# Substitutions in a minibinder against an insect FYVE domain protein

The target was a FYVE-type domain-containing protein from Neoptera, and the sequence used may represent only one domain of it.

Target sequence: MESSCTKKLIRSKSGLRIVTADDNLGSPFHLNEPQWTPDKDIKHCSDCNTKFDFLRRKHHCRRCGRIYCGSCCDTRIGLPRMCFVDPVRVCEKCAAVTNKENDFFERQLKTLTNGATFLIHSIDKNSESVICRLSSDHRYLIFDGTSTKNLDPVELTQIKSVGLSRDENSDDLEDDMQGISSVEIVYAHDELNNRKLKLLSAPEPHRRVSSSWIVAIHQAFKLLYQQEIGTE

The binding site consisted mostly of loops and was rich in basic side chains. Facing it was a helical minibinder of 86 residues.

Starting binder sequence: SIDSMTPEEAYELQSRLFYKASDDILEESGGDKEKVREGFFEFGNFAIEKAKENPKYLPFIKEFLEILEELAEEYPDIAEEARKVV

Computed backbone of the complex, before any changes:
């Protein structure tokens, strides 16, 4: 078991899910199942307004919980953010959002939990090596290193900003991940004070992994920020 | 329309629609037995009303009963109750 939490397989109204046994210990990225709009007295599709009948059936979008006809809710898509085992029925708007998110859940989360090597500046202005990774419950950035063992974990939900920097010598290449040189993470230390953490991309041969990690943590922050302000 | 089809074409289309409706009822019920019951009672009532409209639809009562045999594998009590609708 990779964490202290036991996982369980449950069948919910929306599908088969793998969740933590204690709902309070689930990943901060996960979304709960929506309240399904009660289908009693609903006569028309939420999108195209076609009238339901015995053959034109009501379907709930598993991401938003609203009611659609089969034509407006025919897409089945993997929805790892909600812990579904199999692809589930979603409306077109939720399909678009989910498609944009799924690279994070299917690939970038593993990048974060595997960790990467970075350089940080010590008190003496010397660069020191540190390994940074996301905890298995996805709640904390954890640091390992010989000279940085007093570096406290950073709680993801306390991060206020994530800023990326690129090398000045980067060409005008649009996709040069190798051009990412550092990330600055600002997070709440206590109710009144923020702290800054600057992680420098590792030199070769580790640069690709550390740059990929920086991209992944930036995406993680965007997802959590959207969730915090209640974006759809 | 069904009136413009051969009897075999009309039967096959209706059978596909009935099985699809059955699958949709089960998918949207999500294991909630009351929703399964409501859906299949509605199904039986629909089959009866169609048969009353046009005797051409009488074979669809048999189709409904065949679908209930499959339902009985997972929801035997509901399948038994739904047979009483027809």
């Amino acid at each position: 078991m990779e964490s202290s939490c036991t996982k369980k397989l449950i069948r919910s109204k929306s599908g088969l899910r793998i969740v933590t046994a204690d709902d309070n210990l689930g990943s901060p990225f996960h979304l709960n199942e929506p309240q399904w709009t009660p289908d009693k007295d609903i006569k028309h599709c939420s999108d195209c307004n076609t009238k339901f009948d015995f053959l034109r059936r009501k379907h709930h979008c598993r991401r938003c919980g609203r009611i659609y006809c089969g034509s407006c809710c025919d897409t089945r898509i993997g929805l790892p953010r909600m812990c579904f085992v199999d692809p589930v029925r979603v409306c077109e708007k939720c399909a678009a959002v989910t498609n944009k998110e799924n690279d994070f859940f299917e690939r970038q989360l593993k990048t974060l939990t595997n960790g990467a090597t970075f350089l940080i500046h010590s008190i003496d202005k010397n660069s020191e090596s540190v390994i940074c990774r996301l905890s298995s419950d996805h709640r904390y950035l954890i640091f390992d290193g010989t000279s940085t063992k007093n570096l406290d974990p950073v709680e993801l939900t306390q991060i206020k900003s994530v800023g990326l920097s690129r090398d000045e010598n980067s060409d005008d290449l649009e996709d040069d991940m190798q051009g990412i040189s550092s990330v600055e993470i600002v997070y709440a230390h206590d109710e009144l004070n923020n702290r800054k953490l600057k992680l420098l991309s590792a030199p070769e041969p580790h640069r690709r992994v550390s740059s990929s990690w920086i991209v992944a943590i930036h995406q993680a922050f965007k997802l959590l920020y959207q969730q915090e302000i209640g974006t759809e | 329309s069904i009136d413009s089809m051969t009897p075999e074409e009309a039967y096959e289309l209706q059978s596909r629609l009935f099985y699809k409706a059955s699958d949709d009822i089960l998918e949207e019920s999500g294991g909630d037995k009351e929703k399964v019951r409501e859906g299949f009672f509605e199904f039986g009532n629909f089959a009866i009303e169609k048969a009353k409209e046009n005797p051409k639809y009488l074979p669809f009562i048999k189709e409904f009963l065949e679908i209930l045999e499959e339902l009985a594998e997972e929801y035997p009590d509901i399948a038994e109750e739904a047979r009483k609708v027809v």

All structures and effects on binding described here were computed, not measured.

On the target, Phe54 and Leu55 formed a hydrophobic patch. The site also included loop residues Arg57, Lys58, Arg62, Arg76 and Arg89, and strand residues His59 and His60. The starting binder covered the patch with Leu17 and Ala21 from helix 1 and Glu42, Phe43 and Phe46 from helix 2. Its Asp24, Ile25, Glu27 and Glu28, all in helix 1, met the basic residues and histidines. Each round was compared with the parent, meaning the best design up to that point.

## 1. p.Gly30Ala

Predicted affinity for the target improved greatly after p.Gly30Ala. In a binder loop, Gly30 had only grazed target Ser12 and Lys13, whereas alanine rested against Lys13. Elsewhere, binder Leu17 lost its contact with target Leu55. The added methyl group may have supplied a little packing surface or restricted a flexible backbone. This variant became the parent.

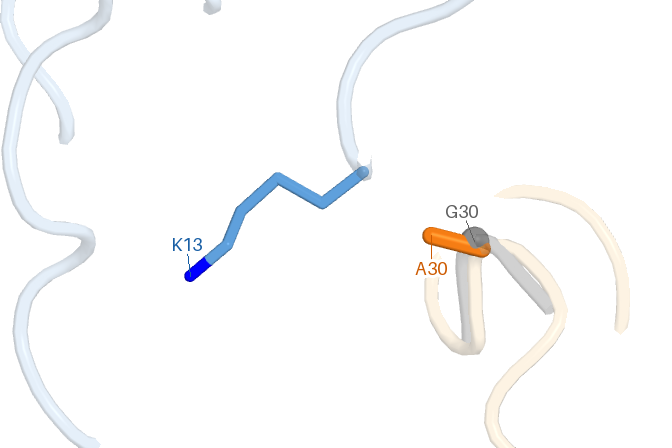
Binder p.Gly30Ala with target Lys13, showing the old residue in gray, the new side chain in orange and the target residue in blue. Here and below, any dashes link polar atoms that lie close in one sampled model; the text goes by what most predictions agree on, which may be fewer bonds.

## 2. p.Phe43Trp

There was reason to expect that p.Phe43Trp made binding weaker. Phe43, in binder helix 2, had lain against target Phe54, but tryptophan found no lasting contact, and binder Phe46 also came away from target Leu55. The larger indole ring probably fitted poorly here, so its extra hydrophobic surface went unused. The parent was kept.

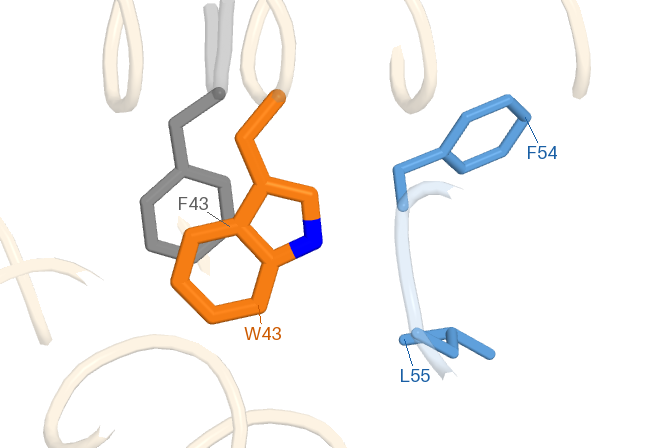
Binder p.Phe43Trp with target Phe54 and Leu55.

## 3. p.Ile25Val

The p.Ile25Val variant was predicted to be far less able to bind the target. Ile25 in binder helix 1 had packed against target Arg57, which valine scarcely reached. Binder Leu17 regained target Leu55, but that did not make up the difference. Arginine has a hydrocarbon stem as well as a charged tip, and the extra carbon of isoleucine may have been needed to meet it. Ile25 stayed.

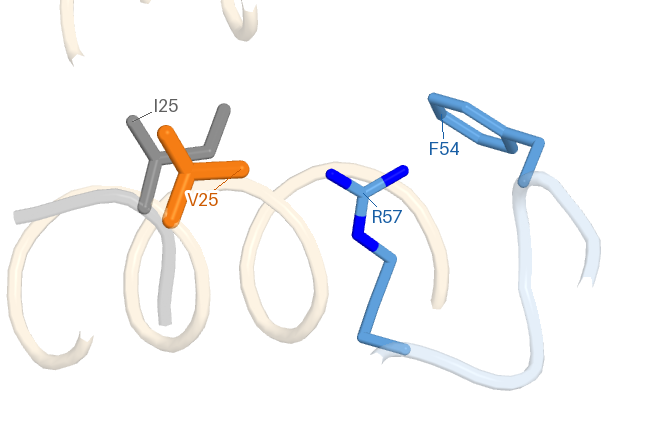
Binder p.Ile25Val with target Phe54 and Arg57.

## 4. p.Asp24His

After p.Asp24His, the binder was expected to hold the target far more loosely than the parent did. Asp24 in binder helix 1 had sat against target Arg57 and His59. With histidine, the binder could not be placed reliably, so there were no new contacts to read. A small acid plausibly suited these basic surroundings better than a bulkier, mostly neutral ring. The substitution was dropped.

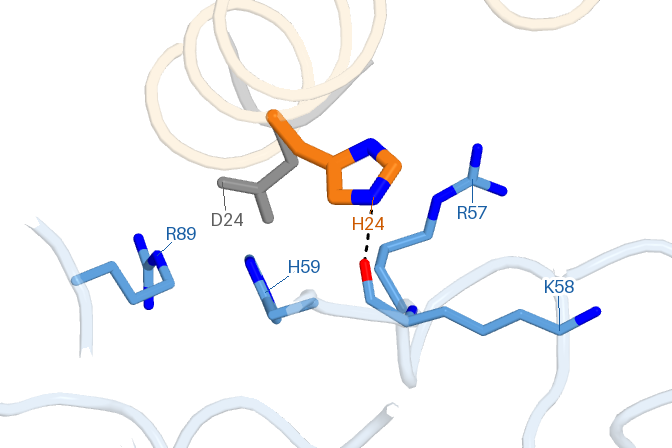
Binder p.Asp24His with target Arg57, Lys58, His59 and Arg89.

## 5. p.Glu27Gln

Swapped into the parent, p.Glu27Gln severely impaired predicted binding. From binder helix 1, Glu27 had formed salt bridges with target Arg62, Arg76 and Arg89, while the glutamine variant gave no trustworthy arrangement of the complex. Glutamine has nearly the shape of glutamate but lacks its charge, which suggested that the arginine cluster needed a negative partner. Glu27 was retained.

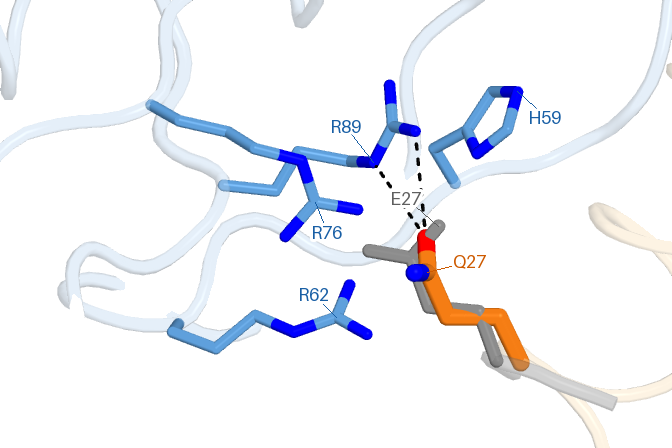
Binder p.Glu27Gln with target His59, Arg62, Arg76 and Arg89.

## 6. p.Ser22Arg

For this binder, p.Ser22Arg helped computed binding. Neither serine nor arginine at this helix 1 position touched the target consistently, so the contacts did not explain the gain. Arginine favors helices more than serine does and might have steadied the segment carrying binder Asp24, Ile25 and Glu27. The new parent contained both Arg22 and Ala30.

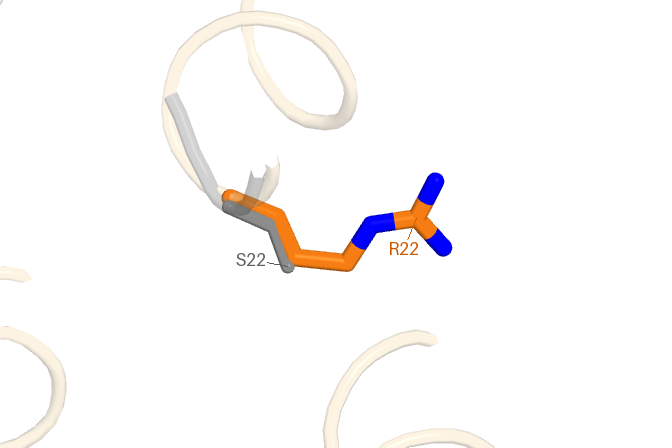
Binder p.Ser22Arg, with no target residue near enough to be drawn.

## 7. p.Phe43Asp

Modelled affinity was essentially unchanged after p.Phe43Asp. Binder Asp43 still lay against target Phe54 and added a salt bridge to target Arg57. Binder Asp24 also gained a bridge to Arg57, and binder Phe18 reached Phe54. In exchange, binder Ile25 lost Arg57, and binder Glu42 lost both its packing against Phe54 and its bridge to Arg57. The gains and losses appeared to cancel, a reminder to check a residue's neighbors before crediting a new salt bridge. The parent kept Phe43.

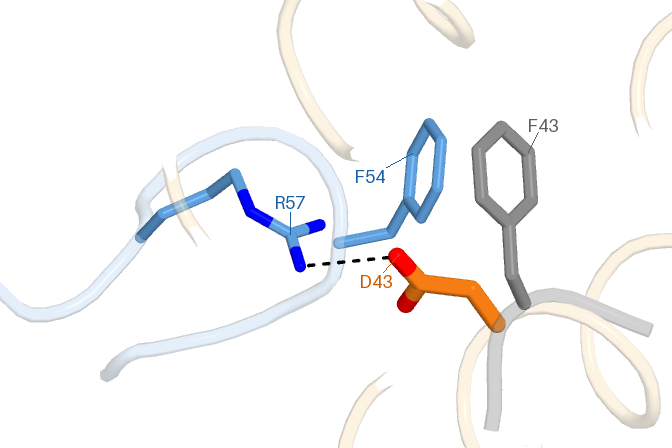
Binder p.Phe43Asp with target Phe54 and Arg57.

## 8. p.Ala30Gly

The reversion p.Ala30Gly was expected to make binding neither stronger nor weaker. The binder loop gave up its packing against target Lys13 and again only brushed Ser12 and Lys13. The contacts did not explain why undoing the large gain of round 1 cost so little. The parent now carried Arg22, so the value of alanine may have depended on the surrounding sequence. Ala30 remained.

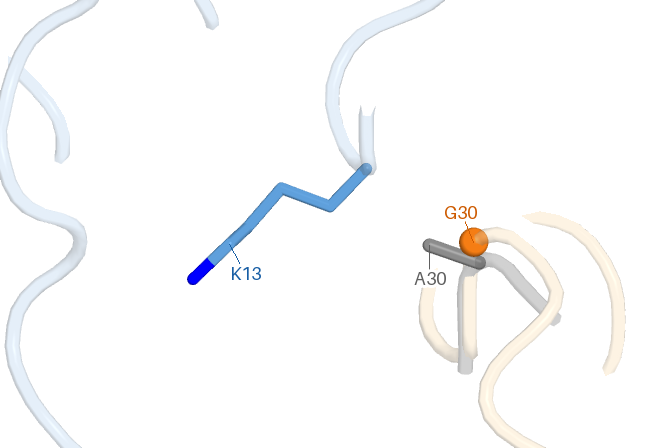
Binder p.Ala30Gly with target Lys13.

## 9. p.Glu27Asp

The p.Glu27Asp substitution was predicted to leave the binder less able to bind the target. Binder Asp27 preserved the salt bridges to target Arg62, Arg76 and Arg89, but packing against Arg62 gave way to a backbone hydrogen bond. The penalty was milder than with glutamine, suggesting that charge mattered most and that the longer reach of glutamate added something further. The parent stood.

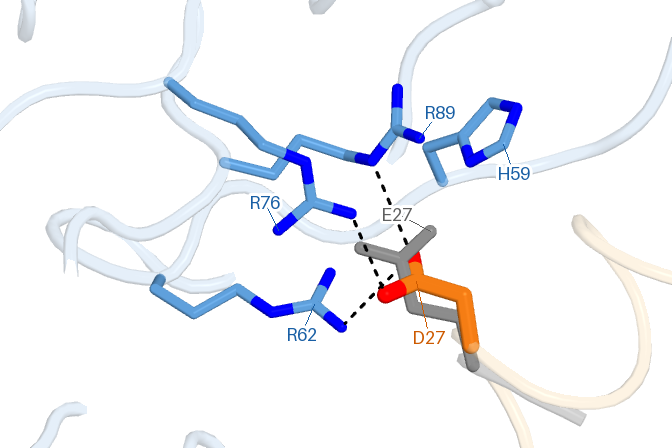
Binder p.Glu27Asp with target His59, Arg62, Arg76 and Arg89.

## 10. p.Ile61Leu

After p.Ile61Leu, the modelled binder held the target about as tightly as the parent did. This position in binder helix 3 had no stable target contact with either residue. Exchanging hydrophobic isomers there probably left the binding face undisturbed, and the substitution was not carried forward.

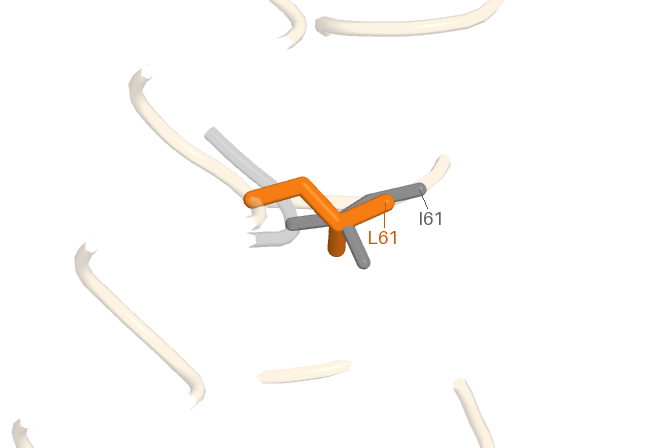
Binder p.Ile61Leu, with no target residue close enough to show.

## 11. p.Ile2Leu and p.Ala30Gly

Introduced together, p.Ile2Leu and p.Ala30Gly did not appreciably alter predicted binding. Position 2, in a loop at the binder's N terminus, made no persistent target contact before or after. Glycine at binder position 30 again replaced packing against target Lys13 with a glancing approach to Ser12 and Lys13. The result agreed with round 8, and neither substitution was kept.

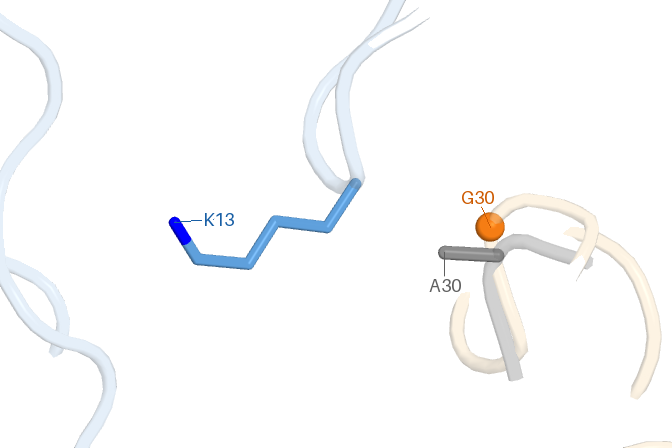
Binder p.Ala30Gly with target Lys13.

## 12. p.Phe43Met and p.Glu63Ile

The combination of p.Phe43Met and p.Glu63Ile helped predicted binding. Binder Met43 packed against target Phe54 as phenylalanine had, and binder Phe18 now joined it there. Position 63, in binder helix 3, had no steady hold on the target in either form.

Flexible methionine may have let neighboring side chains settle around Phe54, or isoleucine may have acted through the binder's own fold. Neither was tried alone, so neither could take the credit. The Phe18 contact had also appeared in round 7 without a net gain. Both substitutions entered the parent.

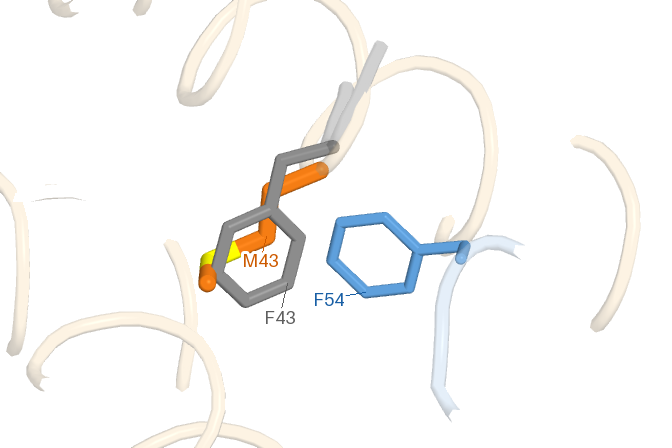
Binder p.Phe43Met with target Phe54.

## 13. p.Phe18Met

Computed affinity stayed about the same after p.Phe18Met. Phe18 in binder helix 1 had rested on target Phe54, which methionine only skimmed. That contact therefore seemed dispensable, perhaps because several other binder residues already covered the target ring. Phe18 was retained.

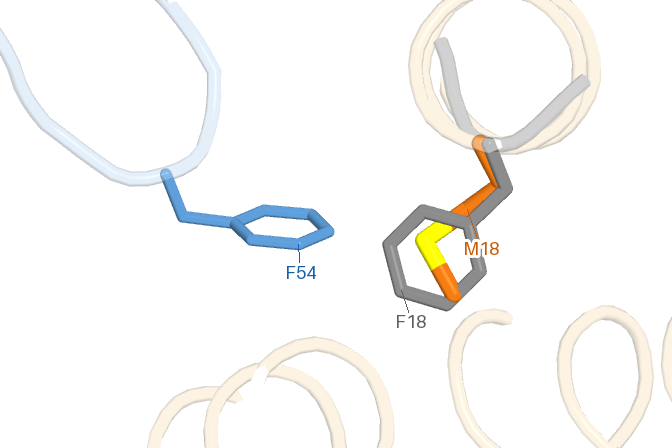
Binder p.Phe18Met with target Phe54.

## 14. p.Glu49Asn

There was reason to expect that p.Glu49Asn left binding much as it was. Neither residue at this position in binder helix 2 engaged the target steadily. In contrast to round 5, removing an acid cost little, suggesting that the placement of negative charge mattered more than its total. The parent was unchanged.

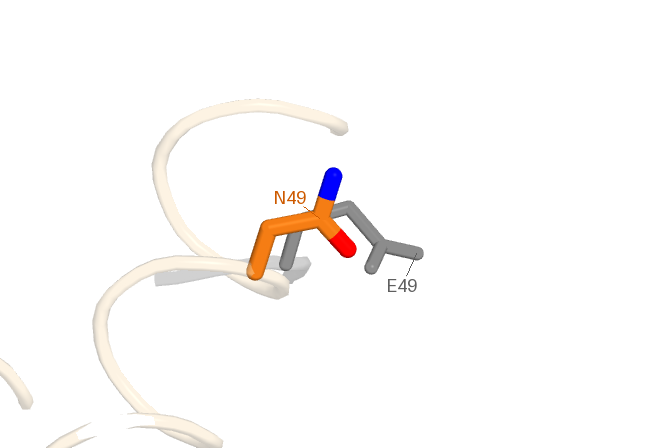
Binder p.Glu49Asn, with no target residue near enough to appear.

## 15. p.Leu17Trp

The p.Leu17Trp variant was predicted to bind about as well as the parent. Both leucine and tryptophan reached from binder helix 1 to lie against target Leu55. This position apparently had room for an indole ring, unlike position 43, but the extra bulk earned nothing. Leu17 stayed.

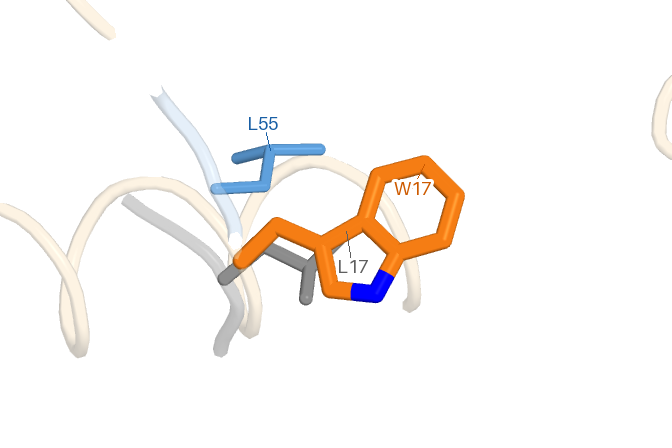
Binder p.Leu17Trp with target Leu55.

## 16. p.Glu27Asp

With p.Glu27Asp, now tried alongside Met43 and Ile63, the binder was expected to hold the target more loosely than the parent did. Aspartate kept the salt bridges to target Arg62, Arg76 and Arg89 but lost the packing against Arg62, this time without gaining a backbone hydrogen bond. A loss in both backgrounds supported the inference that side-chain length mattered here. Glu27 was kept.

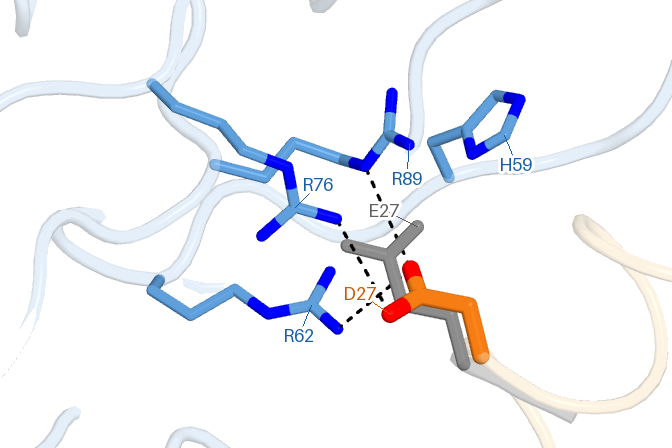
Binder p.Glu27Asp with target His59, Arg62, Arg76 and Arg89.

## The best design and what the predictions favored

The design from round 12 ranked highest, with predicted binding far better than that of the start. It carried p.Ser22Arg, p.Gly30Ala, p.Phe43Met and p.Glu63Ile.

Final binder sequence: SIDSMTPEEAYELQSRLFYKARDDILEESAGDKEKVREGFFEMGNFAIEKAKENPKYLPFIKIFLEILEELAEEYPDIAEEARKVV

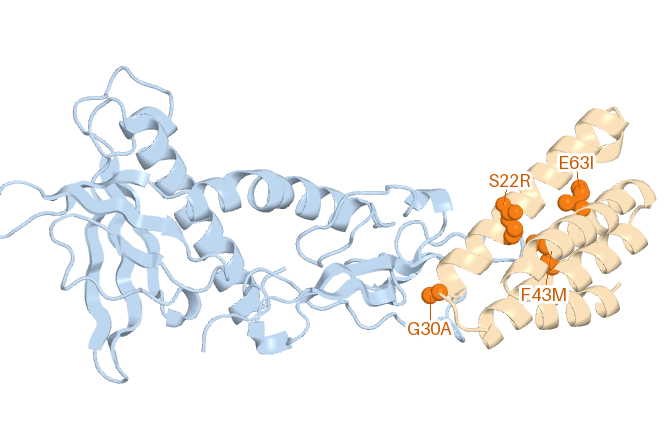
The whole final complex, with the target in pale blue, the binder in pale orange and the side chains that differ from the start as orange spheres.

Above all, the predictions favored a closely fitted acidic stretch of binder helix 1 against the target's basic surface. That meant glutamate at position 27 for target Arg62, Arg76 and Arg89, aspartate at 24 beside Arg57 and His59, and isoleucine at 25 against Arg57. Binder Glu28 also hydrogen-bonded to target His60 and paired with Arg62, while binder Glu42 paired with Arg57, although neither glutamate was varied. Binder Lys20 lay near the like-charged target Arg89, a possible repulsion that went untested.

Around target Phe54 and Leu55, the predictions allowed more freedom. Binder Leu17, Phe18, Ala21, Met43 and Phe46 gave hydrophobic cover, yet tryptophan at 17, methionine at 18 and even aspartate at 43 were tolerated. Met43 was favored together with Ile63, Arg22 helped without a steady target contact, and Ala30 against target Lys13 helped at first but was dispensable once Arg22 was present.

The changes to avoid in the binder, by these predictions, were neutralizing or shortening Glu27, replacing Asp24 with histidine, trimming Ile25 to valine and enlarging position 43 to tryptophan.